# A nanobody on a greasy, charged helical surface

The target is a cysteine methyltransferase from Flavobacteriales, possibly one domain of a longer protein. The binder is a nanobody, a single antibody domain that reaches its target mainly through three loops, CDR1, CDR2 and CDR3. The site mixes oily side chains with lysines, glutamates and glutamines, so a good partner must cover grease without leaving charges unanswered.

Nothing here was measured in a laboratory: the structures are computed, and each effect is called from how a structure prediction model scores the interface.

Target sequence: MIIPIVQTKSEIANSIKKDLILEVELNGKMKFDQILDIINQKMGICYRLLNANVEYIDGNNFGSFQLRIYATHEESQQVEFFLNKNKLLNTTVEYTCRKYS

Starting nanobody sequence: QVQLVESGGGLVQAGGSLRLSCAASGFTSDIFLMAWYRQAPGKEREWVAAIFVRDDFTRYADSVKGRFTISRDNAKNTVYLQMNSLKPEDTAVYYCNVLRFLSGGGLAEYWGQGTQVTVSA

Predicted complex (target, then binder):
Amino acid sequence: MIIPIVQTKSEIANSIKKDLILEVELNGKMKFDQILDIINQKMGICYRLLNANVEYIDGNNFGSFQLRIYATHEESQQVEFFLNKNKLLNTTVEYTCRKYS
Amino acid sequence: QVQLVESGGGLVQAGGSLRLSCAASGFTSDIFLMAWYRQAPGKEREWVAAIFVRDDFTRYADSVKGRFTISRDNAKNTVYLQMNSLKPEDTAVYYCNVLRFLSGGGLAEYWGQGTQVTVSA
């Protein structure tokens, strides 16, 4: 069966933004502000900081924070990939229901 | 050494087309995204388009949607910007931008020196 790859489905998924909660654990390799800047400025994704227990020790950030992102499915996959590649993502909590997954 | 070299800029009449190229040399792997930015005289540098290397997902600024297309050549580490239906307000220096994962964690950001695009009425 061919799953239709129609512009309409892609456009709908691209235009529908949903909430995703990410738990991020800082490991000293990236700074807290740098992570947020990349997500917002380089990836164009809106976020809200929910919880943070972050310490700045000797020029490095340690601790954890929860980030709510308001993003399309494709955008959220890029954020998760970015965080996972940098070993920053601890957990993901989805508030979205996928109708076609 | 890592280098980004833009080419393809020039002078074109409104309604015309140009294709920008950015050759990324000295990169071994782990590019996260490649992007184009532009800066018009007296304005801040603004994002134009990006392509995420993992799956070739693309994004565009609203001002260029439907007119510009970003693409890349995996074999050559080259990103392109096809610019159609050009308008005088597209006049700017266009910059190539690359974000790359570092093996020990973190990201490195690289910029080209830019290529001038001038669109005459």

Residues are numbered sequentially along each chain, not by an antibody scheme.

On the target, Ile38, Met43, Phe81 and Phe82 supply the grease. Around them lie Lys29, Lys42 and Lys85, the acids Glu74 and Glu75, and the polar Gln78 and Asn86. In the starting model, the nanobody's Phe32, Phe52, Phe101 and Leu107 cover the oily patch, while its Arg59 pairs with Glu75 and its Glu109 with Lys42. This is the first working design.

## Gly104 to aspartate, Gly106 to phenylalanine

Both substitutions fall in CDR3: aspartate in place of Gly104 and phenylalanine in place of Gly106. The glycines use their own backbone to hydrogen-bond with the target, Gly104 to Lys29 and Gly106 to Asn86.

The modelled interface deteriorates greatly, and the working design stays. The model no longer places the nanobody with confidence, so no new contacts can be read. Added bulk at 106 may be part of the trouble, but the two changes cannot be separated.

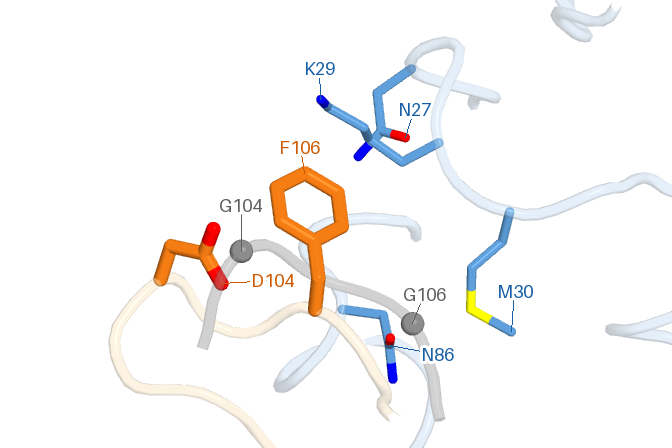
Aspartate at 104 and phenylalanine at 106, with the old side chains in gray, the new ones in orange and target residues Asn27, Lys29, Met30 and Asn86 in blue. Dashes in these pictures mark polar contacts in a single prediction; only those that persist from model to model count as bonds in the text.

## Leu33, Arg54 and Glu109 to tyrosine

This mutant puts tyrosine in place of Leu33 in CDR1, Arg54 in CDR2 and Glu109 in CDR3. Leu33 only brushes the target's Lys42, Arg54 lies against Phe81, and Glu109 forms a salt bridge with Lys42.

By the score it is far inferior to the working design, which is kept. No dependable binding position emerges. Tyrosine carries no negative charge to answer Lys42, a plausible part of the loss, though three changes share the blame.

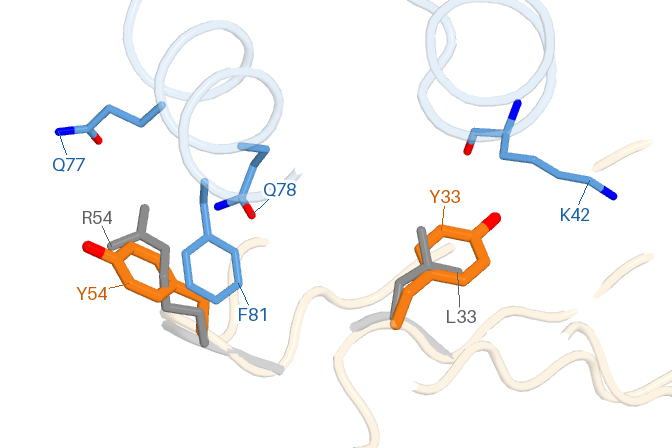
Tyrosine at 33 and 54, laid onto the earlier design's pose, with target residues Lys42, Gln77, Gln78 and Phe81.

## Arg54 and Gly106 to serine

Serine now stands in place of Arg54, which covers the target's Phe81, and in place of Gly106, whose backbone hydrogen-bonds to Asn86.

In silico, the mutant underperforms by a wide margin and is set aside. Its placement on the target is too uncertain to interpret. Serine is much shorter than arginine and probably covers less of Phe81, but the change at 106 came with it.

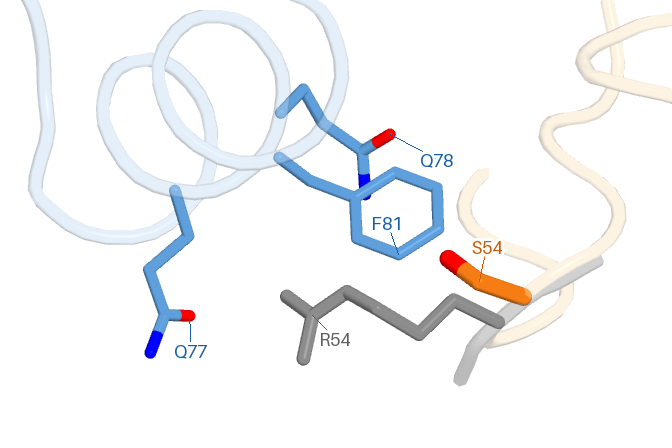
Serine in place of Arg54, with target residues Gln77, Gln78 and Phe81.

## Phe52 to glycine, Gly104 to tryptophan

In CDR2, glycine takes the place of Phe52, which rests on the target's Met43 and Gln78. In CDR3, tryptophan takes the place of Gly104, whose backbone reaches Lys29.

The predicted interface is much worse, so the working design is unchanged. The model offers no reliable arrangement of the two proteins. Glycine has no side chain to cover Met43, which likely hurts; the large tryptophan may contribute too.

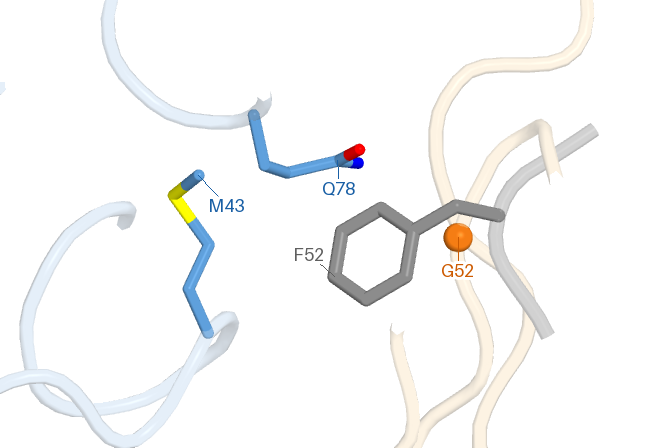
Glycine in place of Phe52, with target residues Met43 and Gln78.

## Asp30 to glutamate, Phe52 to glutamine

Glutamate in place of Asp30 keeps the negative charge in CDR1 and adds length; the aspartate has only slight contact with the target's Lys85. Glutamine in place of Phe52 swaps an aromatic ring for a polar chain over Met43 and Gln78.

The score again drops sharply, and the mutant is not carried forward. The nanobody loses its well-defined modelled position. Glutamine's polarity probably suits Met43 poorly, although the substitution at 30 is not excluded as a cause.

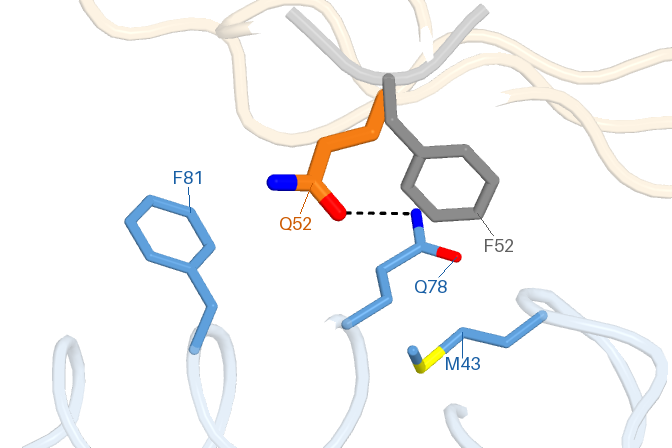
Glutamine in place of Phe52, with target residues Met43, Gln78 and Phe81.

## Asp55 to serine, Gly106 to threonine

Serine replaces Asp55, a CDR2 residue that hydrogen-bonds to the target's Gln78. Threonine replaces Gly106, which keeps its backbone link to Asn86 in the working design.

The modelled interface is far poorer, and the working design stands. Confidence in the pose disappears. Serine can also hydrogen-bond, so the old contacts do not explain so large a fall, and the two substitutions remain entangled.

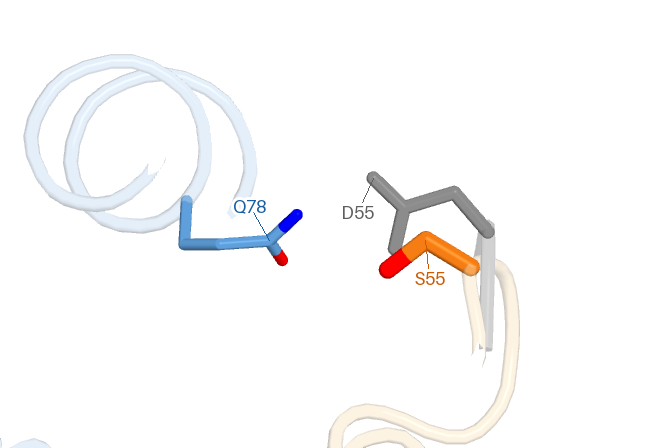
Serine in place of Asp55, with target residue Gln78.

## Phe57 to tyrosine, Phe101 to glutamate, Leu107 to tyrosine

Tyrosine in place of Phe57 adds a hydroxyl group beside the target's Glu74 and Glu75. Glutamate in place of Phe101 goes where a ring covers Phe81, Phe82 and Lys85. Tyrosine in place of Leu107 faces Ile38 and Phe82.

This mutant is inferior by a large margin, and the working design is retained. It has no trustworthy docked arrangement. A charged glutamate is probably a poor match for two phenylalanines, even with Lys85 nearby, but no single change can be held responsible.

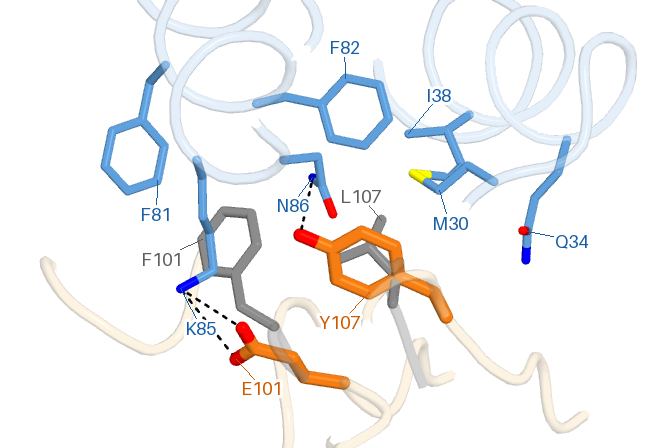
Glutamate at 101 and tyrosine at 107, with target residues Met30, Gln34, Ile38, Phe81, Phe82, Lys85 and Asn86.

## Phe57 to tyrosine, Gly106 to serine

Here tyrosine in place of Phe57, over Glu74 and Glu75, is paired with serine in place of Gly106, next to Asn86.

The mutant scores plainly worse, and the working design holds. This time the pose survives: Tyr57 still lies against both glutamates, Ser106 keeps the backbone hydrogen bond to Asn86, and the nanobody's Arg59 gains contact with Gly44. These contacts do not explain the decline.

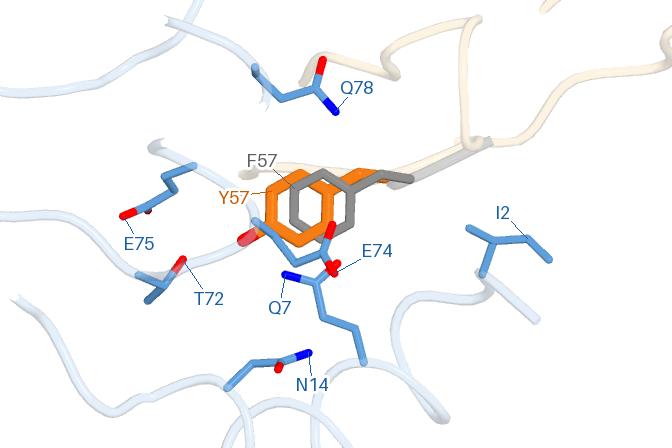
Tyrosine in place of Phe57, with target residues Ile2, Gln7, Asn14, Thr72, Glu74, Glu75 and Gln78.

## Phe52 to tyrosine, Phe57 to proline

Both substitutions are in CDR2. Tyrosine in place of Phe52 retains a ring over Met43 and Gln78 while adding a hydroxyl. Proline in place of Phe57 puts a small, rigid residue near Glu74 and Glu75.

The modelled interface improves clearly, and this mutant becomes the working design. Tyr52 keeps both contacts; Pro57 keeps only Glu74. Arg59 gives up its salt bridge with Glu75, but its side chain now hydrogen-bonds to the backbone of Lys42 as well as Met43, and it packs against Met43. Asp55 loses its hydrogen bond to Gln78, while Arg54's backbone gains one. A plausible reading is that tyrosine suits a spot that is part oily, part polar, but the pair must share the credit.

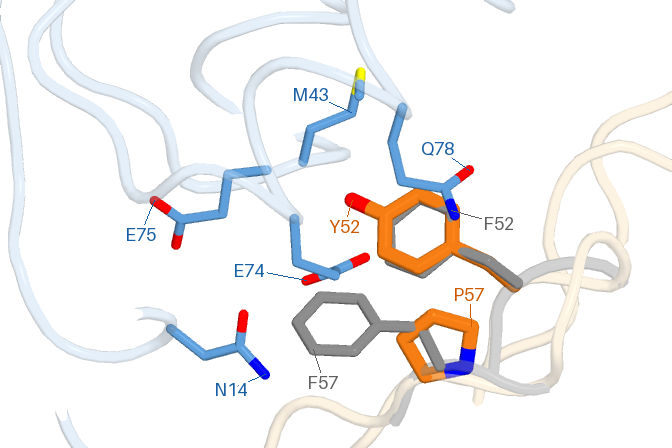
Tyrosine at 52 and proline at 57, with target residues Asn14, Met43, Glu74, Glu75 and Gln78.

## Gly104 to glutamate, Gly106 to asparagine, Leu107 to tyrosine

Three neighbouring parts of CDR3 change: glutamate in place of Gly104 near Lys29, asparagine in place of Gly106 near Asn86, and tyrosine in place of Leu107 against Ile38 and Phe82.

The mutant falls far behind the working design, which remains in use. The model cannot settle on a binding position. Tyrosine is bulkier and more polar than leucine, perhaps a poorer fit to that oily contact, but the three effects are inseparable.

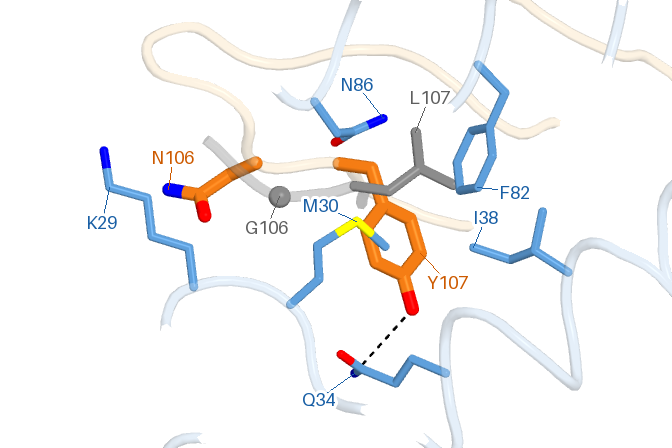
Asparagine at 106 and tyrosine at 107, with target residues Lys29, Met30, Gln34, Ile38, Phe82 and Asn86.

## Tyr52 to leucine, Arg59 to valine, Gly106 to methionine

Leucine in place of Tyr52 stays oily but loses the ring over Met43 and Gln78. Valine in place of Arg59 removes the side chain that bonds to the backbone of Lys42 and Met43. Methionine takes the place of Gly106, beside Asn86.

The predicted loss is large, and the working design is kept. No confident interface remains to inspect. Valine's side chain cannot make arginine's hydrogen bonds, a likely contributor among three.

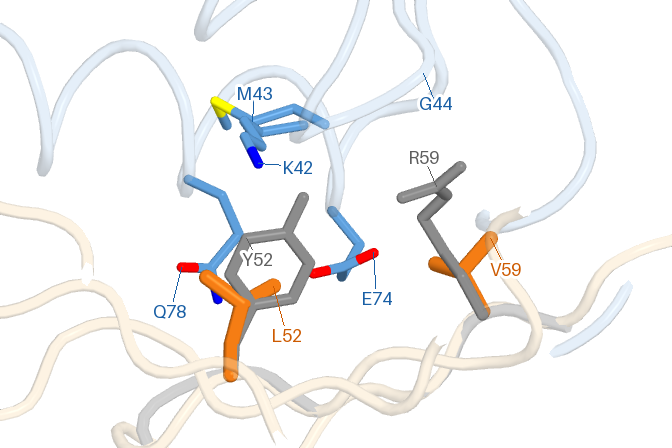
Leucine at 52 and valine at 59, laid onto the earlier design's pose, with target residues Lys42, Met43, Gly44, Glu74 and Gln78.

## Tyr52 to leucine, Arg54 to serine, Arg59 to methionine

Leucine again replaces Tyr52. Serine replaces Arg54, which covers Phe81 and bonds to Gln78 through its backbone. Methionine replaces Arg59, keeping some length but no charge.

In silico, this mutant is greatly inferior and goes no further. Its docking is unresolved. Methionine, like valine, cannot replace arginine's side-chain hydrogen bonds, which probably matters here, though the CDR2 changes act together.

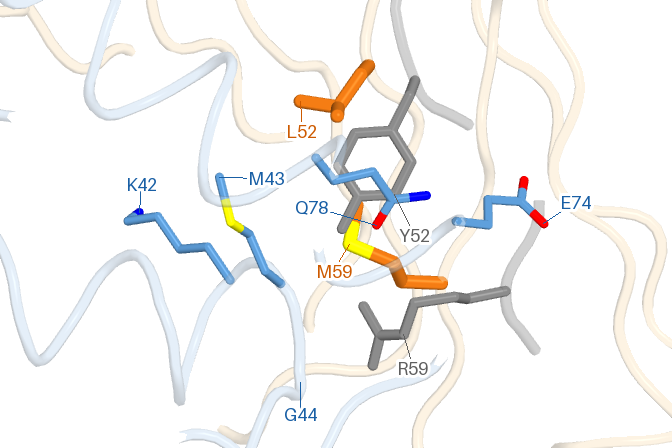
Leucine at 52 and methionine at 59, with target residues Lys42, Met43, Gly44, Glu74 and Gln78.

## Tyr52 and Pro57 to phenylalanine, Glu109 to lysine

Phenylalanine in place of Tyr52, over Met43 and Gln78, and in place of Pro57, near Glu74, restores the starting residues. Lysine in place of Glu109 reverses the charge facing the target's Lys42.

The modelled interface collapses, and the working design is untouched. This comparison is unusually informative: the mutant is the starting design with only Glu109 changed, and the starting design did have a defined pose. The likely culprit is therefore lysine at 109, where two positive charges would repel.

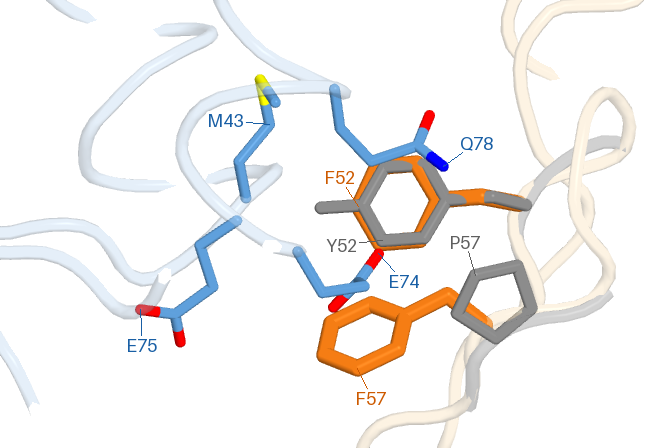
Phenylalanine at 52 and 57, laid onto the earlier design's pose, with target residues Met43, Glu74, Glu75 and Gln78.

## Leu33 to glutamine, Asn97 to glycine

Glutamine in place of Leu33 and glycine in place of Asn97 both alter residues that only graze Lys42.

The mutant underperforms heavily, and the working design continues. Yet a pose can be read. Gln33 hydrogen-bonds to the backbone of Lys42, Arg59 loses its own bond there, and Gly97 has no lasting contact. One hydrogen bond seems to have displaced another, but that hardly explains so large a drop.

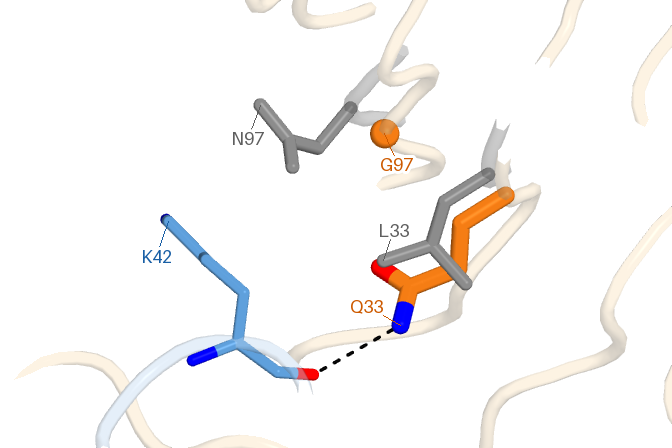
Glutamine at 33 and glycine at 97, with target residue Lys42.

## Ser29 to phenylalanine, Leu33 to isoleucine, Gly104 to glutamate

Phenylalanine replaces Ser29, which has no lasting target contact. Isoleucine replaces Leu33, at the edge of Lys42. Glutamate replaces Gly104, whose backbone bonds to Lys29.

By the score this mutant is clearly superior, and it becomes the working design. Ile33 now packs against Lys42. Phe29 still touches nothing steadily, and Glu104 makes only slight contact with Lys29, without the former backbone bond. The firmer contact at 33 may help, but the gain belongs to the trio.

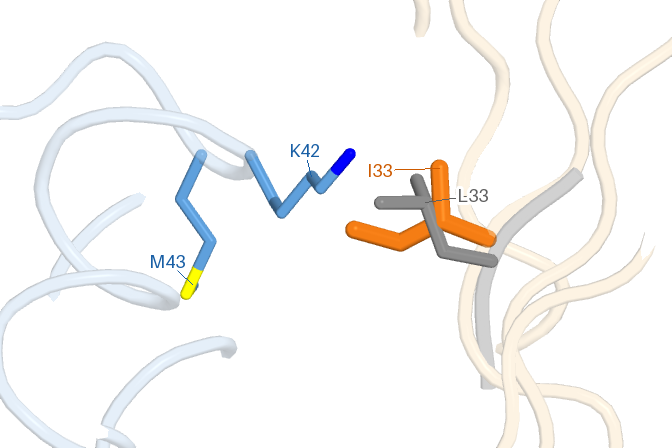
Isoleucine in place of Leu33, with target residues Lys42 and Met43.

## Phe29 to serine, Tyr52 to phenylalanine, Glu104 to glycine

All three substitutions restore starting residues: serine in place of Phe29, which is off the target; phenylalanine in place of Tyr52, over Met43 and Gln78; and glycine in place of Glu104, near Lys29.

The modelled interface is plainly worse, so the working design stays. Phe52 keeps both contacts, and Gly104 still only skims Lys29. Arg59 gains salt bridges with Glu74 and Glu75 but loses its bond to the Lys42 backbone and its packing on Met43. Those added charge pairs evidently do not make up the difference; which reversal costs most is unclear.

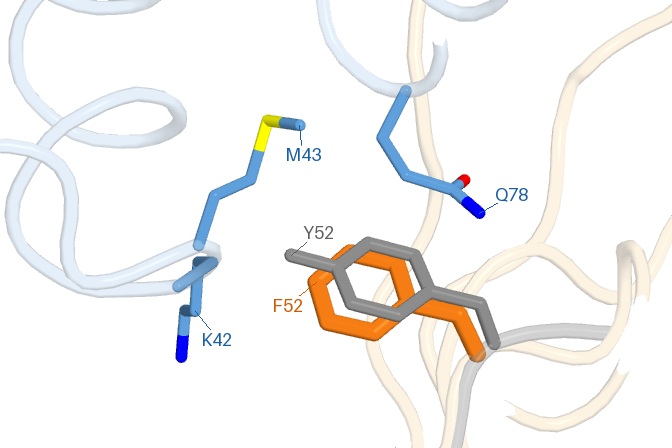
Phenylalanine in place of Tyr52, with target residues Lys42, Met43 and Gln78.

## The final design

The best design carries Phe29, Ile33, Tyr52, Pro57 and Glu104, and is predicted to be far better than the start. Its modelled interface also includes a salt bridge between the nanobody's Asp30 and the target's Lys85.

Final nanobody sequence: QVQLVESGGGLVQAGGSLRLSCAASGFTFDIFIMAWYRQAPGKEREWVAAIYVRDDPTRYADSVKGRFTISRDNAKNTVYLQMNSLKPEDTAVYYCNVLRFLSEGGLAEYWGQGTQVTVSA

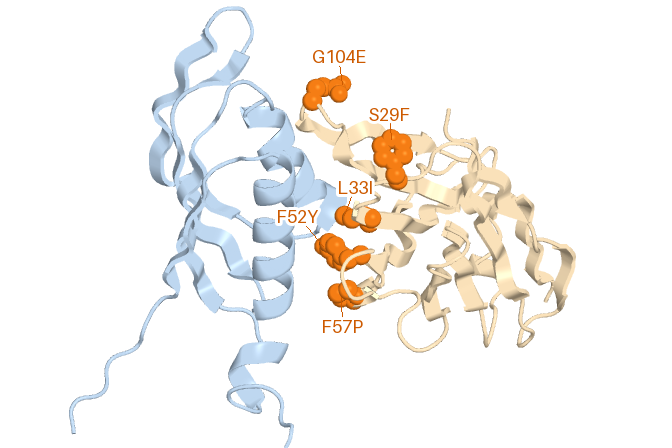
The whole final complex, with the target in pale blue, the nanobody in pale orange and the side chains that differ from the start as orange spheres.

## What this target wants from a binder

The predictions favor an aromatic residue at 52, over Met43 and Gln78. Tyrosine appears in both improvements, while glycine, glutamine and leucine appear only in losing mutants. Proline at 57 is favored alongside it, though never tested alone.

At 59, they favor arginine, whose side chain can bond to the backbone of Lys42 and Met43; valine and methionine both accompany large losses. Arginine at 54 is also worth keeping, since neither tyrosine nor serine fared well there.

Position 109 has the clearest lesson: keep a negative charge facing Lys42, and avoid lysine. At 33, a compact oily residue such as isoleucine looks preferable to glutamine or tyrosine, with the caution that other changes came along each time.

In CDR3, the safer choices are phenylalanine at 101 and leucine at 107, against the target's oily helices, and glycine at 106. Every replacement at 106 accompanied a loss, even when serine preserved the bond to Asn86. Position 104 is more forgiving: glutamate appears in one failure and one success. Phe32 and Leu99 also touch the target but were never varied, so their importance remains an open question.